# Editing a nanobody against a Rothia PH domain-containing protein

The target is a PH domain-containing protein from Rothia: MPTPTTNAILAWTLISEIQHPADLPQILTTNEHPIVSFKTFRDSATFTNKRLIVRDAQGLTGKKVEMYSLPYSSIHMWSSENSASSLDRDEELELWTKMGHIKIRIRKGLDVRKIDRLISENVLK

The starting nanobody, numbered sequentially along its chain: QVQLVESGGGLVQAGGSLRLSCAVSGRTISSYAMGWFRQAPGKEREFVAGISWSGVYTYVADSAKGRFTISRDNAKNSVYLQMDSLKPEDTALYYCAASGSYDVWLLRSEKDVDYWGQGTQVTVSS

Predicted starting complex, target first:
Amino acid sequence: MPTPTTNAILAWTLISEIQHPADLPQILTTNEHPIVSFKTFRDSATFTNKRLIVRDAQGLTGKKVEMYSLPYSSIHMWSSENSASSLDRDEELELWTKMGHIKIRIRKGLDVRKIDRLISENVLK
Amino acid sequence: QVQLVESGGGLVQAGGSLRLSCAVSGRTISSYAMGWFRQAPGKEREFVAGISWSGVYTYVADSAKGRFTISRDNAKNSVYLQMDSLKPEDTALYYCAASGSYDVWLLRSEKDVDYWGQGTQVTVSS
Repeated sequence: MPTPTTNAILAWTLISEIQHPADLPQILTTNEHPIVSFKTFRDSATFTNKRLIVRDAQGLTGKKVEMYSLPYSSIHMWSSENSASSLDRDEELELWTKMGHIKIRIRKGLDVRKIDRLISENVLK
Repeated sequence: QVQLVESGGGLVQAGGSLRLSCAVSGRTISSYAMGWFRQAPGKEREFVAGISWSGVYTYVADSAKGRFTISRDNAKNSVYLQMDSLKPEDTALYYCAASGSYDVWLLRSEKDVDYWGQGTQVTVSS
């Protein structure tokens, strides 16, 4: 088993809340609905009632788009940075999954505690 | 601690309009998804409309789609229900509701509501 490092296997930044991507219904399952979508640096992230979906456009033209689906059931542990003095910096949410360690940065103007609660409500169902 | 106070109800002719307001005290509404429910005499309380913490997402019950619009003003700590093209079947006691859940879709169920107002009566005459 490789020793974990400070580097996550995947890292994303949630910048701001956006409307759900227009093509999202083509991806969602019958009993699945979107909860909230965020702009990321390279595309978008959507939390549904079943998973976190991250779309990650790569390359100069963005023609390669990877879509990651992280079911809440695959999250074994998560942590969020809780700091009264963090008003001038991004907050972090970390997920430990069967695939490995995922880091999510939360830009100013978004509240990591609300996102933590969203994850908690869906994992602990 | 958190109080929700509805206003703007009253008697209106069919086809008319009303705007309901819900003033919230005790905490900022930026911490809550907000919604409206209604209860007609002898019926169970039913969902009317909901709006997410940011206002980006709204849901409106099928019976009210195209006629009712929910909005929020976080600076005034208030949520509103604009009701147009009113029908006699819209007659009910209208309640403001708040939930800490990010999922405004869940606000469609009474069991996910954390705080209720006392209600404001809307009566639509034929």

All structures and binding effects here are predictions rather than measurements, and they may be mistaken.

## S30T and S101A

What happens when two binder serines change together? S30T with S101A is predicted to destabilize the complex. In CDR1, Ser30 makes a backbone hydrogen bond to the target's Lys114, while Ser101 in CDR3 hydrogen-bonds to the target's Glu121. Alanine has no hydroxyl to offer that carboxylate, a possible cost, but the variant has no reliable pose and neither edit is isolated. The starting design remains the current lead.

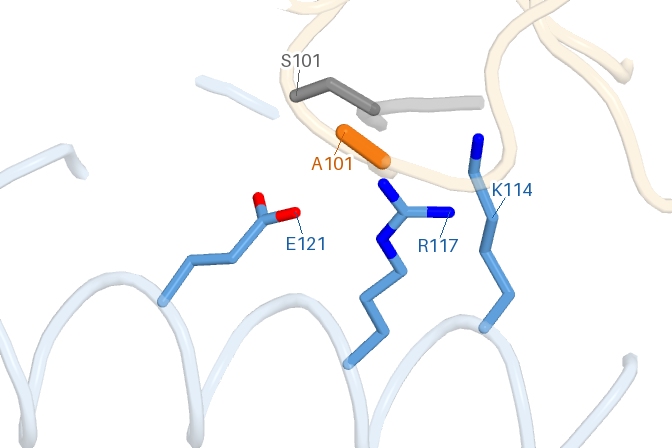
S101A near target Lys114, Arg117 and Glu121, with the old side chain gray, the new one orange and target residues blue. Here and below, any dashes link polar atoms that lie close in one sampled model; the text follows the consensus of the predictions, so the two can differ.

## S54T

Does one extra methyl group in CDR2 matter? S54T is expected to reduce affinity, so it is dropped. Ser54 hydrogen-bonds to Glu17 on a target strand. Threonine keeps the hydroxyl, but its branch may make that bond harder to orient, though no dependable pose emerges to show this.

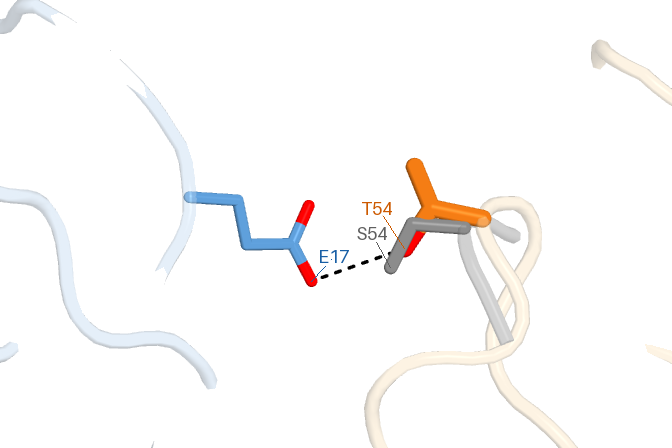
S54T beside target Glu17.

## S54W and Y102R

How do tryptophan in CDR2 and arginine in CDR3 fare? Together, S54W and Y102R are predicted to destabilize the complex severely, and both are discarded. Tryptophan replaces Glu17's small polar partner with a bulky ring system. The binder's Tyr102 rests against Lys114 and Leu118 on a target helix, where arginine would bring positive charge close to the lysine. Either could hurt, and the variant's placement is uncertain.

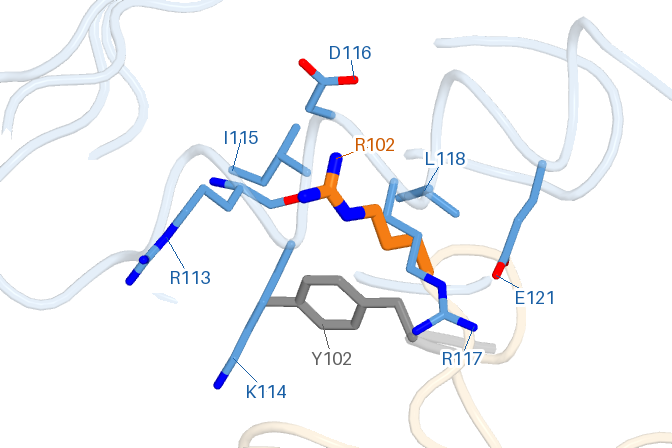
Y102R, laid onto the earlier design's pose, near target Lys114, Arg117, Leu118 and Glu121.

## Y102W

What about a larger aromatic at binder position 102? Affinity is expected to fall with Y102W, leaving the current lead unchanged. Tryptophan may be too broad for the space tyrosine occupies against the target's Lys114 and Leu118, although its own contacts cannot be assigned with confidence.

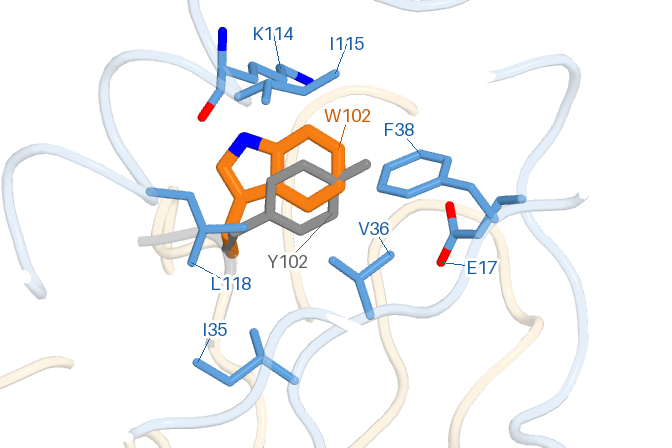
Y102W among target Ile35, Val36, Lys114 and Leu118.

## S31Q and S54H

Can CDR1 and CDR2 each take a larger polar residue? A steep drop in affinity is predicted for S31Q with S54H, and neither is kept. Ser31 only grazes the target's Lys114, whereas Ser54 has its bond to Glu17. Histidine can donate a hydrogen bond, but with a different reach from serine. Without a trustworthy pose or separate tests, the cause stays open.

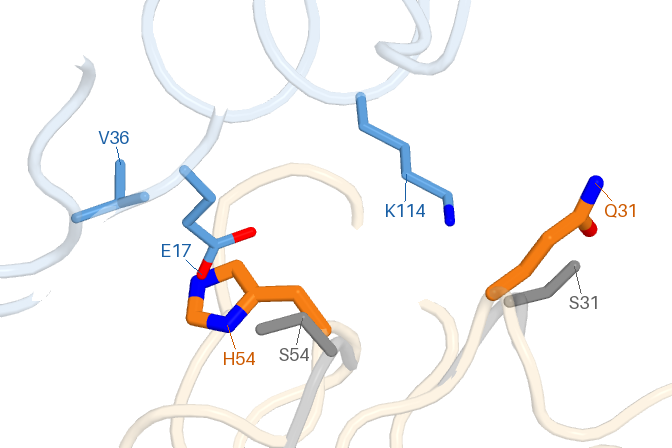
S54H and S31Q, laid onto the earlier design's pose, with target Glu17, Val36 and Lys114.

## Y102L

How does an aliphatic side chain do at binder position 102? Y102L is predicted to stabilize the complex, and this design becomes the current lead. Leucine keeps tyrosine's packing against the target's Lys114 and Leu118, adds contact with Arg117 and makes a backbone hydrogen bond to Glu121. The binder's Gly100 also gains a backbone bond to Arg117, while Ser30 loses its bond to Lys114 and Val56 no longer packs against target Gln19.

Lysine and arginine have long hydrocarbon stems that suit a nonpolar neighbor. Leucine probably fits among them better than either aromatic, letting the CDR3 backbone settle against the helix.

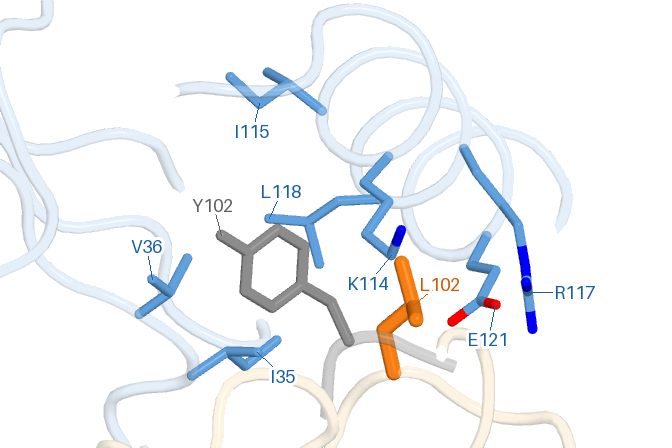
Y102L with target Lys114, Arg117, Leu118 and Glu121.

## Y57H and L102R

What follows from histidine at binder position 57 and arginine at 102? Y57H plus L102R is expected to reduce affinity sharply, so the current lead stands. Tyr57 in CDR2 lies against the target's Glu17, His20 and Val36, and hydrogen-bonds to the backbone of Ile18 and Ser37. Histidine has less reach, while Arg102 could be repelled by the target's Lys114 and Arg117. These remain guesses, since the variant cannot be placed reliably.

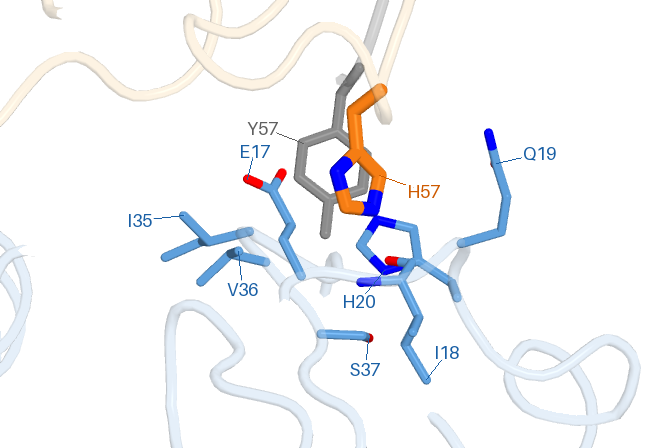
Y57H near target Glu17, Ile18, His20, Val36 and Ser37.

## S30T and D103I

Can isoleucine stand in for a CDR3 aspartate, alongside threonine in CDR1? The pairing of S30T and D103I is predicted to be strongly destabilizing and is set aside. Ser30 now only brushes the target's Lys114, and Thr30 makes no lasting contact. Asp103 hydrogen-bonds to the target's His33 and packs against His33 and Ile35, but Ile103 meets Arg117 and Glu121 instead as the binder shifts.

Despite some new packing, binder Trp105 leaves His33, Leu102 leaves Leu118 and Gly100 loses its bond to Arg117. Aspartate may help hold CDR3 in position, though this pair does not isolate it.

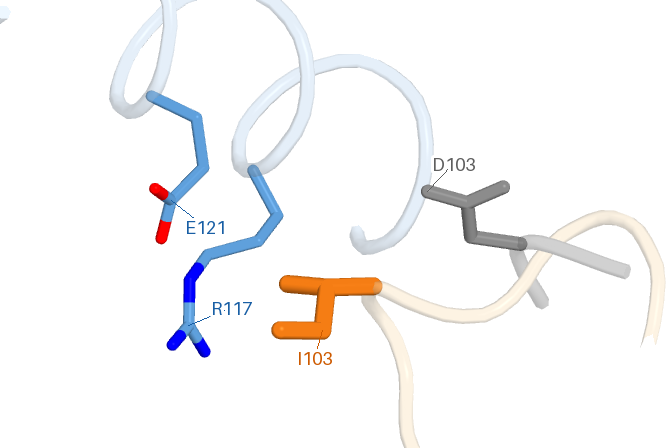
D103I with target Arg117 and Glu121, the old binder laid onto the new pose.

## W105E

What if a CDR3 tryptophan becomes an acid? W105E is expected to reduce affinity greatly and is not carried forward. Both side chains pack against the target's His33. Elsewhere the binder gains contacts, including a salt bridge from its Asp112 to target Arg117, while Gly100 and Leu102 lose their hold on that arginine. The contacts alone do not explain so large a loss, but a broad ring may cover His33 and support the loop better than glutamate can.

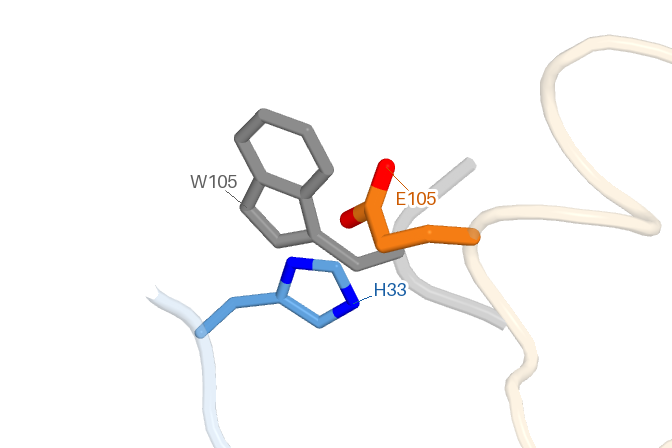
W105E beside target His33.

## D103E

Does the length of the acid at binder position 103 matter? On its own, D103E is predicted to destabilize the complex substantially, and aspartate stays. The charge is unchanged, so the extra methylene may carry the carboxylate past the spot where Asp103 bonds to target His33 and nestles against Ile35. No convincing pose is available to confirm that.

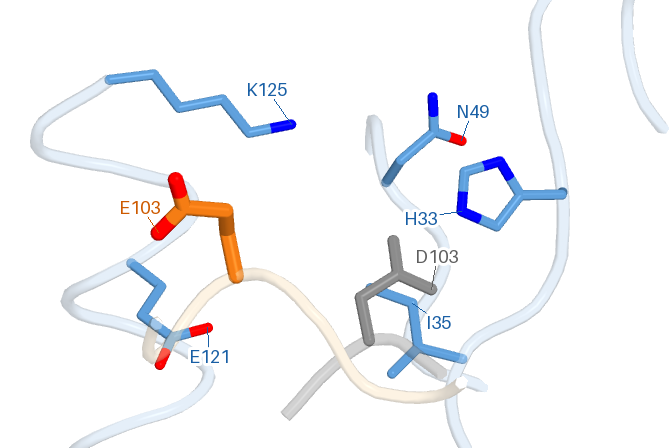
D103E, laid onto the earlier design's pose, near target His33, Ile35 and Asn49.

## Y59H and G100S

How does the binder respond to histidine in CDR2 and serine in CDR3? Lower affinity is expected from Y59H with G100S, so the current lead holds. Tyr59 lightly touches the target's His20 and Pro34, and Gly100 has its backbone bond to Arg117. Neither replacement keeps a steady contact. The binder moves, gaining contacts through CDR1 and CDR2, but its Asp103 parts from His33 and its Leu102 from Leu118. Those losses may outweigh the gains, whichever edit drives the move.

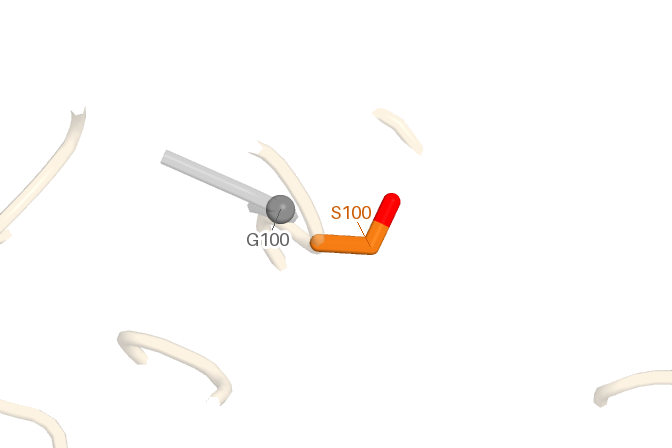
G100S, with the old binder laid onto the new pose and no target residue close enough to draw.

## Y57T and D103F

What comes of removing a ring from CDR2 and adding one to CDR3? Y57T with D103F is predicted to destabilize the complex heavily, and the pair is dropped. Threonine cannot span all of Tyr57's contacts, and phenylalanine cannot reproduce Asp103's hydrogen bond to the target's His33. The pose is unresolved, though the outcome resembles those of the other edits at 103.

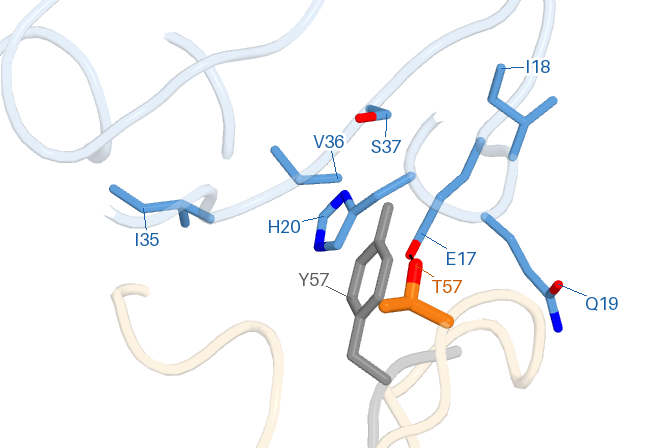
Y57T near target Glu17, Ile18, His20, Val36 and Ser37.

## G100V and D103E

Does glutamate at binder position 103 behave differently with valine nearby? G100V with D103E is expected to reduce affinity markedly, and neither edit is retained. The backbone bond from Gly100 to target Arg117 and the bond from Asp103 to target His33 are both at stake, with no credible pose to show their fate. Since D103E alone carries a large predicted penalty, this says little about valine.

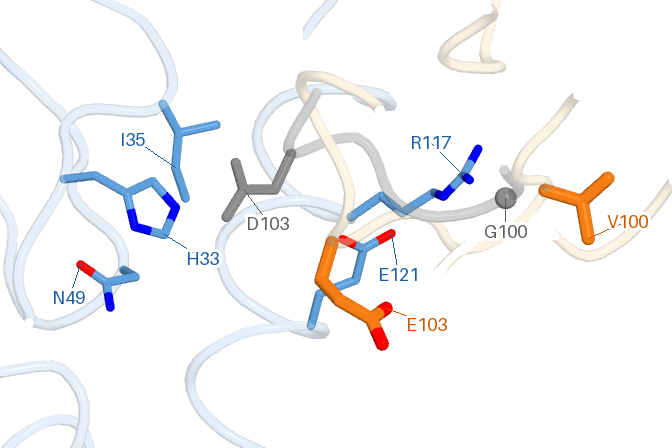
D103E and G100V, laid onto the earlier design's pose, with target His33, Ile35, Arg117 and Glu121.

## Y59L and L102G

What is the effect of leucine at binder position 59 and glycine at 102? Combining Y59L and L102G brings a large predicted destabilization, leaving the current lead in place. Tyr59 is peripheral, while glycine removes the whole side chain that packs against the target's Lys114, Arg117 and Leu118. That seems the likelier cause, but the edits are not separated and the pose is uncertain.

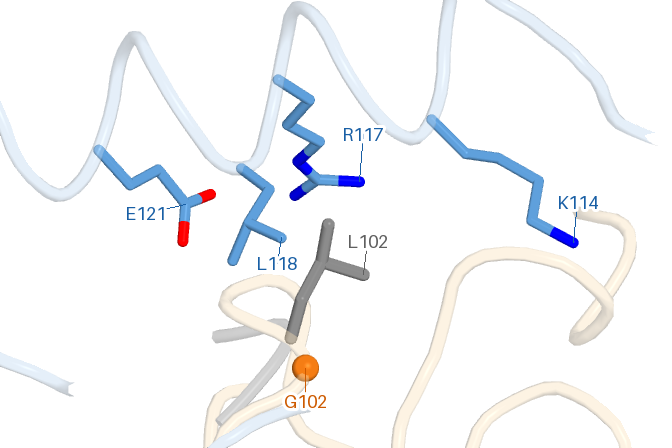
L102G with target Lys114, Arg117, Leu118 and Glu121.

## Y57T and G100I

How do two branched residues fare at binder positions 57 and 100? Y57T with G100I is expected to enhance affinity greatly, making this the current lead. Thr57 trades tyrosine's packing and its bonds to the backbone of target Ile18 and Ser37 for a hydrogen bond to His20. Next door, the binder's Val56 regains its packing against target Gln19. Ile100 keeps glycine's backbone bond to Arg117.

The smaller threonine may let CDR2 sit more comfortably, and isoleucine may restrain CDR3 in a useful shape. Neither is tested alone, and the contacts do not fully explain the size of the gain. The result does point to D103F as the likelier problem in the earlier Y57T pair.

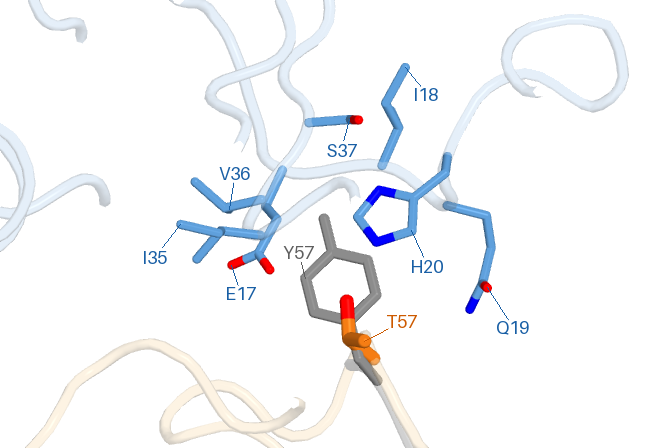
Y57T among target Glu17, Ile18, Gln19, His20, Val36 and Ser37.

## What this target wants from a binder

The best design overall carries Y57T, G100I and Y102L. It is expected to bind far more strongly than the starting nanobody, and its interface is modelled with moderate confidence.

Its sequence: QVQLVESGGGLVQAGGSLRLSCAVSGRTISSYAMGWFRQAPGKEREFVAGISWSGVTTYVADSAKGRFTISRDNAKNSVYLQMDSLKPEDTALYYCAASISLDVWLLRSEKDVDYWGQGTQVTVSS

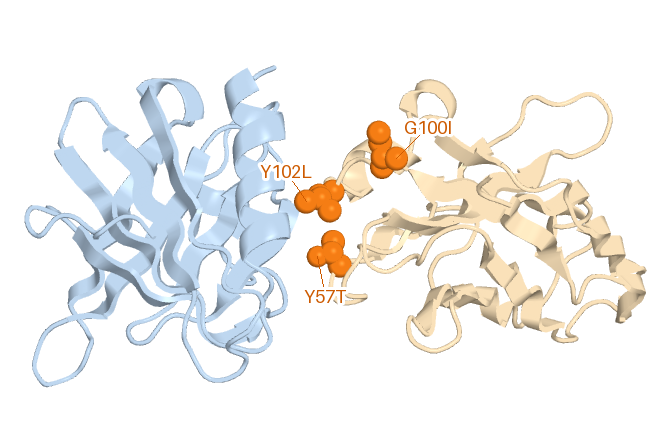
The final complex, with the target pale blue, the binder pale orange and side chains that differ from the start as orange spheres.

Against the target's helix, the predictions favor a medium-sized nonpolar residue at binder position 102, with leucine preferred to tyrosine or tryptophan. Around it, Ser101 offers a hydroxyl to Glu121, and Ser31 and Ile100 make backbone bonds to Arg117. At the target's His33, they favor the short acid Asp103 and the broad ring of Trp105.

In CDR2, the modelled interface uses Trp53 against target Val36 and Lys114, Val56 against Glu17 and Gln19, and small hydroxyl-bearing residues: Ser54 for Glu17 and Thr57 for His20. Thr57 and Ile100 are supported only as a pair.

The predictions argue against threonine at 54, tryptophan at 102 and glutamate at 103 or 105. Less directly, from paired edits, they also discourage rings at 54, arginine or glycine at 102, and hydrophobic residues at 103.